An exposed tryptophan, on a strand leading into a small polar loop, is the landmark of this site on the single-stranded DNA-binding protein of Campylobacter. Every structure and binding effect described here is computed, not measured.

Target sequence: MFNQIQVIGHLTKDVELRYLPSGTVVAKSSIASNHKTRANDGSIHEETCFLDFSIFGRMAEIANQYLSKGSKVLVVGRLVQNNWTDSNGNNRTNYFIRVDSIKFLDPKQEPKEEVAQATQKKPEAPKVAQTATKNTTSVNQINDDEVEDLPF

Starting minibinder, 87 residues: SSPIFREFKRRFLELAEEYDMQTLLQEGVKLMLELLRKNGVKVSDDAWDDFVEDAHLLLDYYSELGDKRQFIEDFIVKAEKLVKLVQ

This is the structural model for those sequences.
Amino acid sequence: MFNQIQVIGHLTKDVELRYLPSGTVVAKSSIASNHKTRANDGSIHEETCFLDFSIFGRMAEIANQYLSKGSKVLVVGRLVQNNWTDSNGNNRTNYFIRVDSIKFLDPKQEPKEEVAQATQKKPEAPKVAQTATKNTTSVNQINDDEVEDLPF
Amino acid sequence: SSPIFREFKRRFLELAEEYDMQTLLQEGVKLMLELLRKNGVKVSDDAWDDFVEDAHLLLDYYSELGDKRQFIEDFIVKAEKLVKLVQ
């Protein structure tokens, strides 16, 4: 079966990192995608779609390093539906993108503070935090398969 | 460990033998809410939403890998964290 969604938009908030018990890194944020149409009377109608997304693994670390609120991205992934019972006992549903690939569409930016700078902002990811790669001038080598088009 | 968590774990493992990961998530969330309410434990919306969000991240991750056992183990870890937080 086929399920794919592609969205260009801007992050509505900074990337939030979470960690699974296994130590796997998850990056979470939301994307806002605008669409303008012109009505028959010449007025402009604008619709905005907001959708949460999640990224796992190394791609999540890179997203956290380079993206912030307002960053322009292309996300490609699967649309996932979550169903649960909230704290009041009500049934809830939401949708999010499980990201398979992401392309940064802004001009090259400096990464946010180097977290692996030994003792860095990701203390729960020790295996990666020790690998401060500031000597690697291009981050292209970090994502040779999953980030083929380089906004880096 | 908390009596709530021990009862959750016991019943959750029983559910796990019957259901796939997606259904197990739904039943596990309902079970946790039932046990918290039955024992008069209040949970903030923030703490509950974090627990549920983590559960869905586990489902998303382990469904891709086909690893139900690890999903069960990690769900139990998150459930214990919630119970410790709200007690």

The binder's third helix runs from the target's Trp84 across a surface that mixes hydrophobic Leu20, Phe56 and Phe96 with basic Arg18, Lys28, Arg78 and Arg98. Helix 2 meets the target's Ser87 loop, and helix 4 rests on target Pro21. Each variant carries replacements in the best binder so far, the incumbent, and is compared with it.

## Variant 1

According to the structural model, changing histidine 56 to lysine and leucine 58 to alanine decreases binding. On helix 3, Lys56 still lies against target Asn82 and Trp84 but loses histidine's hydrogen bond to the Asn83 backbone. Ala58 scarcely reaches target Leu20, which leucine covers, and binder Glu53 loses its salt bridge to target Arg18. Any of these losses may contribute, and the incumbent stays.

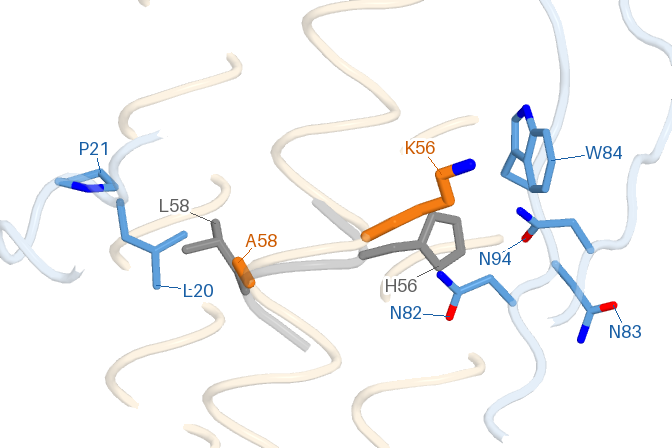
Histidine 56 to lysine and leucine 58 to alanine, with old side chains gray, new ones orange, and target residues, including Leu20, Asn82 and Trp84, blue. Here and below, any dashes link polar atoms that lie close in one sampled model; the text follows the consensus of the predictions, so the two can differ.

## Variant 2

With valine 29 to histidine and aspartate 50 to glutamate, predicted affinity stays about the same. Position 29, on helix 2, only grazes the target with either residue. Glu50 gives up the salt bridge to target Arg18, while binder Tyr62 gains a possibly compensating hydrogen bond to target Ser22. Neither replacement is kept.

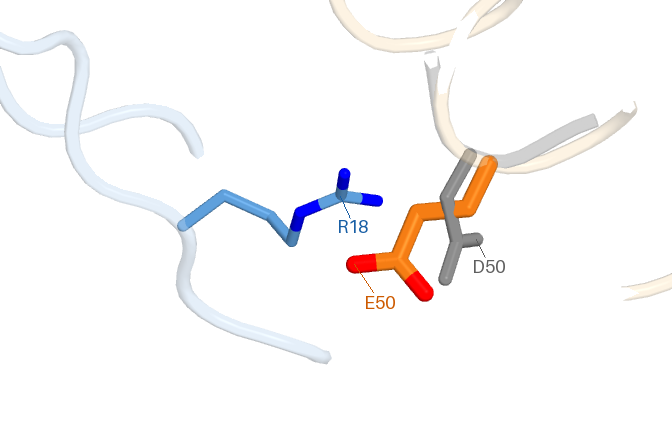
Aspartate 50 to glutamate, beside target Arg18.

## Variant 3

Under leucine 57 to phenylalanine and tyrosine 61 to leucine, modelled binding is severely impaired. In the incumbent, Leu57 leans on target Lys28, while Tyr61 sits among target Leu20, Thr24 and Phe56 and hydrogen-bonds to Thr24. The variant cannot be placed reliably and is dropped. Crowding at 57 and loss of the ring and hydroxyl at 61 are both plausible causes.

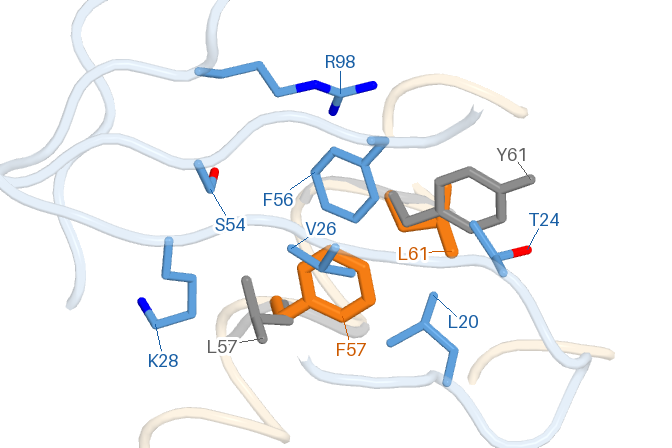
Leucine 57 to phenylalanine and tyrosine 61 to leucine, overlaid on the incumbent's pose near target Leu20, Thr24, Lys28 and Phe56.

## Variant 4

In the model, arginine 37 to lysine leaves binding essentially unaffected. Arg37 reaches from helix 2 to hydrogen-bond with the backbone of target Ser87 and Asn88, whereas lysine makes no lasting contact. These bonds seem to add little, perhaps because water competes for them. Arg37 stays.

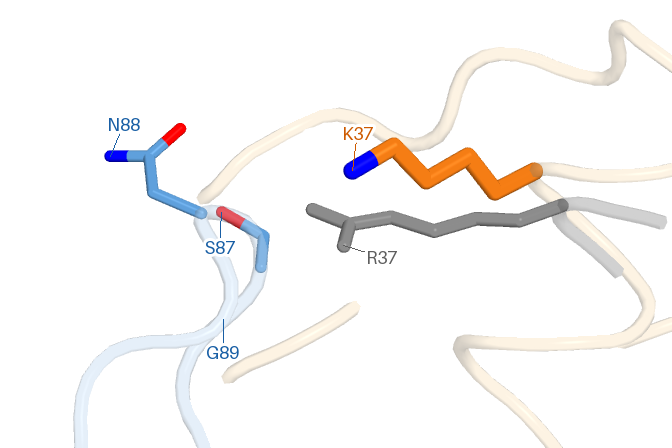
Arginine 37 to lysine, by target Ser87, Asn88 and Gly89.

## Variant 5

Predicted affinity falls sharply with leucine 33 to serine and aspartate 60 to lysine. The incumbent's Leu33 touches target Ser87, and its Asp60 lies against target Phe56 and Phe96 while pairing with Arg98. No dependable complex emerges for the variant, which is discarded. Lysine may repel that arginine, and serine offers less packing surface, but the effects are not separated.

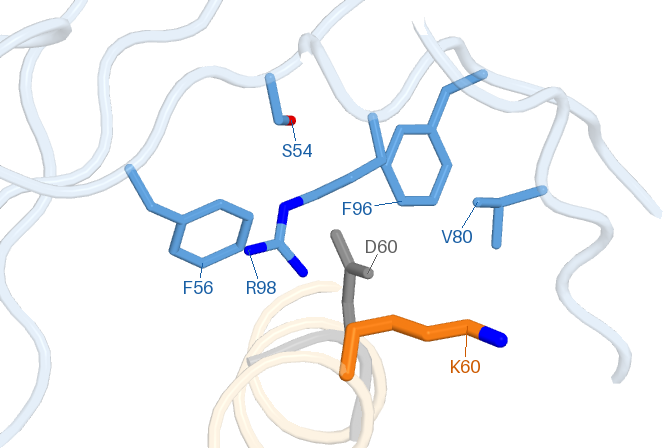
Aspartate 60 to lysine, near target Phe56, Phe96 and Arg98.

## Variant 6

Under glutamine 26 to methionine, valine 52 to arginine, glutamate 53 to phenylalanine and histidine 56 to phenylalanine, computed binding is impaired. In the incumbent, Gln26 skims target Asn83, Val52 and His56 meet target Trp84, and Glu53 forms salt bridges with target Arg18 and Lys28. Removing an acid and adding a base probably suits this basic surface poorly, though the variant's placement is too uncertain to assign blame. The incumbent stands.

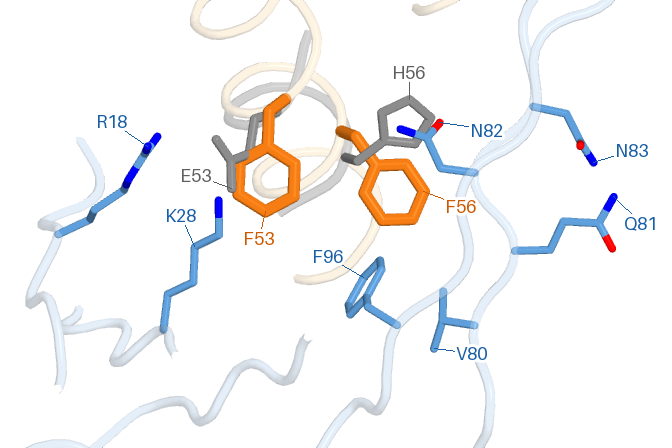
Histidine 56 and glutamate 53, each to phenylalanine, near target Arg18, Lys28, Asn82 and Phe96.

## Variant 7

The structural model shows histidine 56 to methionine leaving binding about unchanged. Methionine keeps the packing against target Asn82 and Trp84 without the hydrogen bond to the Asn83 backbone. That bond therefore looks dispensable, which points to the lysine itself or the shortened residue 58 in variant 1. His56 stays.

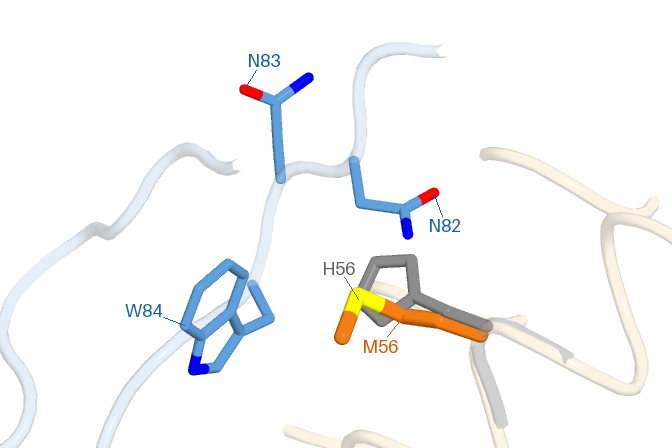
Histidine 56 to methionine, against target Asn82, Asn83 and Trp84.

## Variant 8

Predicted affinity holds roughly level with aspartate 50 to glutamate and tyrosine 62 to tryptophan. Glu50 again loses the salt bridge to target Arg18, which may be tolerable because binder Glu53 and Asp54 also pair with it. Trp62, like tyrosine, only brushes target Ser22. Elsewhere, binder Gln26 gains a hydrogen bond to target Asn83, and binder Asp60 leaves target Phe96. Neither replacement is kept.

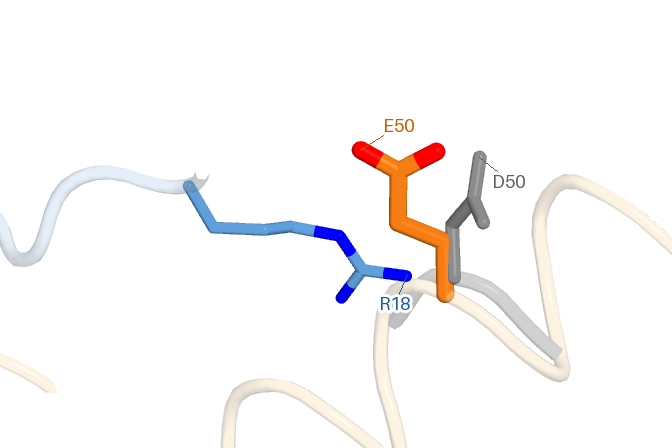
Aspartate 50 to glutamate, facing target Arg18.

## Variant 9

Under glutamate 53 to leucine and tyrosine 61 to arginine, predicted binding is greatly impaired. Leucine cannot reproduce glutamate's salt bridges to target Arg18 and Lys28, and arginine brings charge where the ring meets target Leu20 and Phe56. No trustworthy pose results, and the variant is dropped. Both variants lacking Tyr61 fare badly, suggesting that it matters, although neither changes it alone.

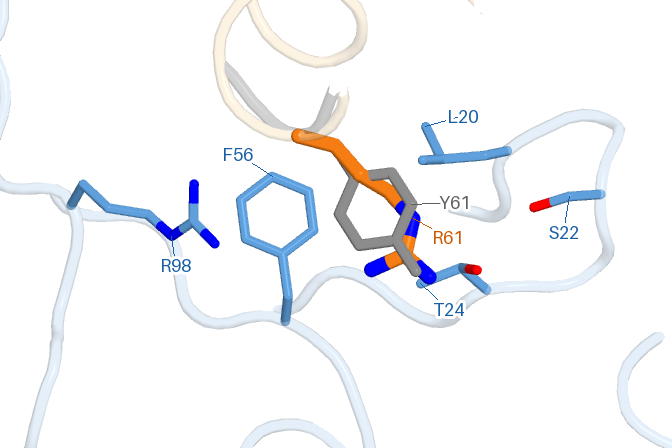
Tyrosine 61 to arginine, overlaid on the incumbent's pose near target Leu20, Thr24 and Phe56.

## Variant 10

According to the structural model, lysine 78 to isoleucine greatly increases binding. Both side chains rest on target Pro21 from helix 4, so a new partner does not explain the gain. Proline's ring is nonpolar, and a branched hydrocarbon probably covers it more favorably than a flexible, charged lysine does. The Ile78 variant becomes the incumbent.

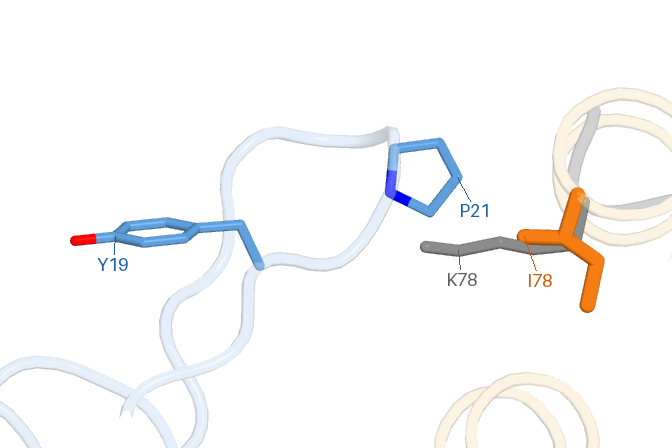
Lysine 78 to isoleucine, beside target Tyr19 and Pro21.

## Variant 11

Predicted affinity for the lysine 81 to arginine variant stays about the same. Lys81, on helix 4, has no stable partner, and arginine just reaches target Pro21. The same charge at the rim apparently changes little, and the incumbent keeps lysine.

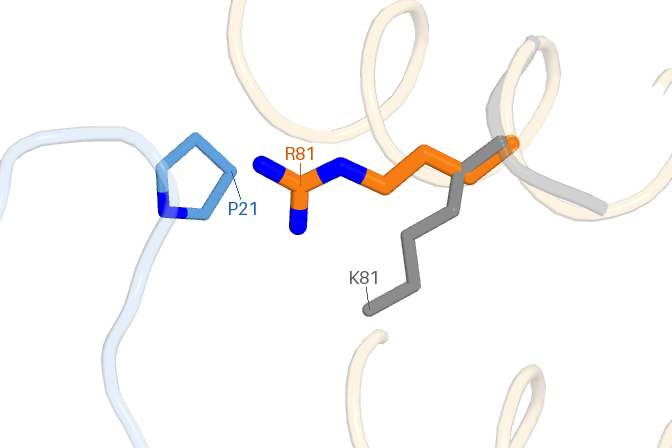
Lysine 81 to arginine, near target Pro21.

## Variant 12

Under aspartate 60 to serine and glutamate 73 to arginine, modelled binding is improved. Ser60 gives up salt bridges to target Arg78 and Arg98 and contact with Phe96, but still touches Phe56 and hydrogen-bonds to Arg98. Where Glu73 has no steady partner, Arg73 lies against Val147, Leu150 and Phe152 in the target's acidic C-terminal tail. Binder Ser1, Phe5 and Lys9 also pick up target Glu146.

The charge reversal on helix 4 plausibly attracts the tail, though neither replacement is tested alone. Both are carried forward.

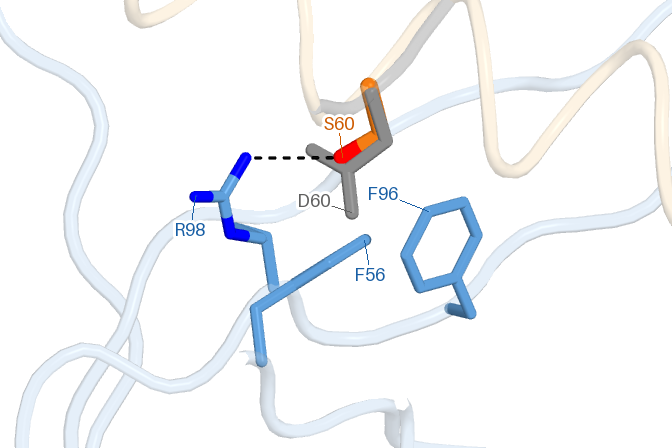
Aspartate 60 to serine, with the earlier binder overlaid on the new pose near target Phe56, Phe96 and Arg98.

## Variant 13

In the model, leucine 57 to isoleucine with arginine 69 to lysine decreases binding. Ile57 keeps leucine's contacts with target Leu20, Val26 and Lys28 and adds Phe56, while Lys69, like arginine, meets target Phe152. These local contacts do not explain the decline. Farther away, binder Lys9 loses its salt bridge to target Asp149, which may matter, although binder Tyr62 gains a hydrogen bond to target Ser22. The incumbent stays.

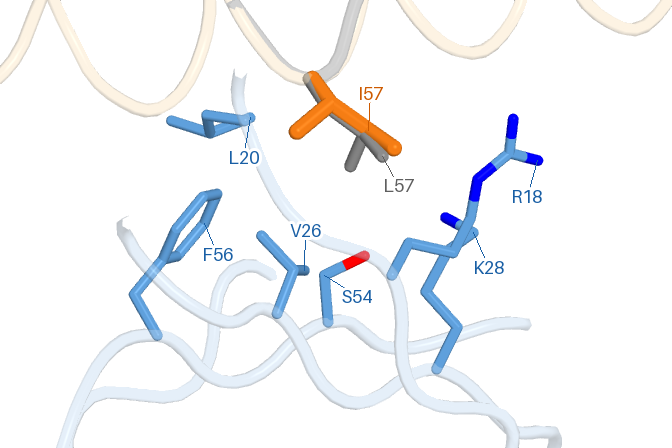
Leucine 57 to isoleucine, among target Leu20, Val26, Lys28 and Phe56.

## Variant 14

With valine 52 to tryptophan and glutamate 80 to histidine, predicted affinity is about level. Trp52 retains valine's contact with target Trp84 and adds packing and a backbone hydrogen bond at Thr85. His80 removes a negative charge near target Glu146 and meets Asp144 and Val147. Losses may offset these gains, as binder Lys9, Leu13 and Leu33 part from target Asp149, Leu150 and Ser87, respectively. Neither replacement is kept.

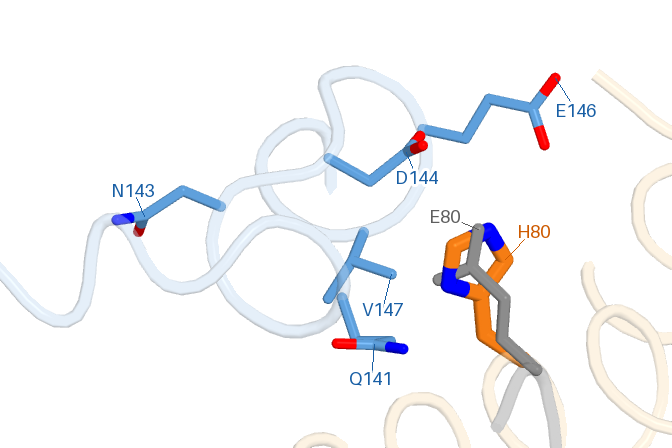
Glutamate 80 to histidine, near target Asp144, Glu146 and Val147.

## Variant 15

Under lysine 81 to arginine, now tried with the tail engaged, computed binding is preserved. Arginine again only grazes target Pro21, where lysine has no lasting contact. Binder Lys9 loses its salt bridge to target Asp149 here too, along with some packing elsewhere, so that bridge alone is unlikely to explain variant 13. The incumbent is unchanged.

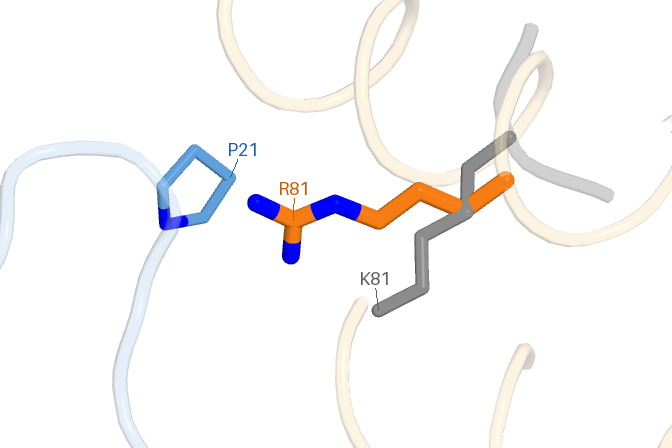
Lysine 81 to arginine, alongside target Pro21.

## Variant 16

According to the structural model, serine 1 to valine, phenylalanine 5 to histidine, valine 52 to tyrosine and arginine 69 to isoleucine together decrease binding. Positions 1 and 5 let go of target Glu146, and position 69 of target Phe152. Tyr52 keeps target Trp84 and adds Asn83, but the pose shifts, and binder Lys9 and Leu13 also lose tail contacts. A looser hold on the tail is the likely cause, and the variant is dropped.

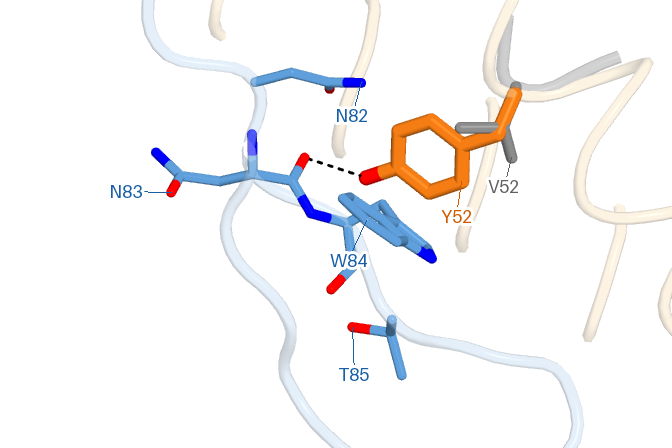
Valine 52 to tyrosine, by target Asn83, Trp84 and Thr85.

## Variant 17

Predicted affinity goes up with glutamate 17 to lysine, leucine 25 to tyrosine, serine 60 to threonine and lysine 81 to arginine. On helix 1, Lys17 replaces an unengaged acid and meets target Leu150, bringing a charge that should suit the tail. Tyr25 hydrogen-bonds to target Asn82, whereas leucine only skims Asn83. Thr60 keeps target Phe56 but loses serine's hydrogen bonding to Arg98, and Arg81 again brushes target Pro21.

The pose shifts: binder Leu13, His56 and Leu57 gain target Glu146, Phe96 and Phe56, respectively, while binder Ser1, Phe5 and Lys9 lose their earlier interactions with Glu146. Arg81 is neutral alone, so the other replacements probably supply the gain, in unknown shares. All four are carried forward.

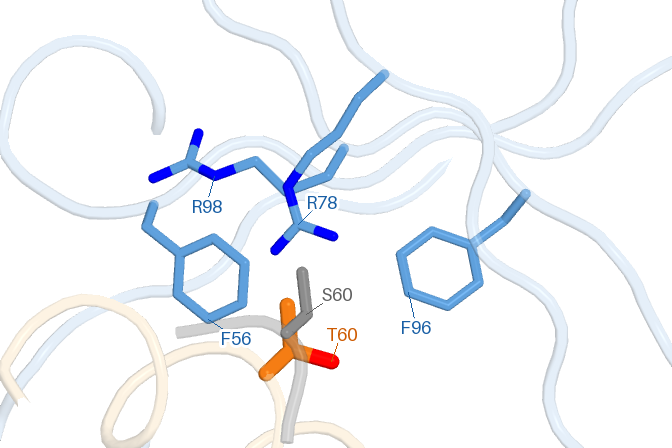
Serine 60 to threonine, near target Phe56, Arg78, Phe96 and Arg98.

## The resulting design

Variant 17 is the best overall, with a confidently modelled interface and predicted binding far better than the start's. It differs from the start by Lys17, Tyr25, Thr60, Arg73, Ile78 and Arg81.

Final sequence: SSPIFREFKRRFLELAKEYDMQTLYQEGVKLMLELLRKNGVKVSDDAWDDFVEDAHLLLTYYSELGDKRQFIRDFIVIAERLVKLVQ

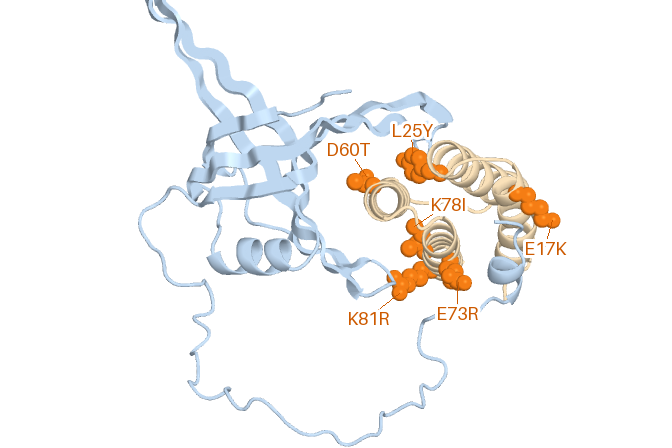
The final complex, with the target pale blue, the binder pale orange, and side chains that differ from the start as orange spheres.

## What the target wants

The predictions favor a central helix with a hydrophobic patch flanked by acids. Binder Leu57, Leu58 and Tyr61 cover target Leu20, Val26 and Phe56, with the tyrosine also hydrogen-bonding to Thr24. Binder Asp50, Glu53 and Asp54 face target Arg18, with Glu53 also reaching target Lys28, and binder Glu64 pairs with target Arg78 and Arg98. Binder position 60 accepts a small, neutral hydroxyl side chain.

The clearest single preference is for nonpolar isoleucine over lysine at binder position 78, against target Pro21. The predictions also favor basic and hydrophobic side chains toward the target's acidic tail, supplied by binder Lys9, Leu13, Lys17, Lys68, Arg69, Ile72 and Arg73. Binder positions 37, 50, 56 and 81 tolerate the similarly sized substitutes Lys, Glu, Met and Arg, respectively, without predicted gain.

The warnings all come from combined replacements and so are less certain. In the binder, the predictions disfavor removing Tyr61, Glu53 or Arg69, reshaping Leu57, shrinking Leu58, and putting positive charge at 52, 56, 60 or 61, on the helix that crosses the target's basic strands.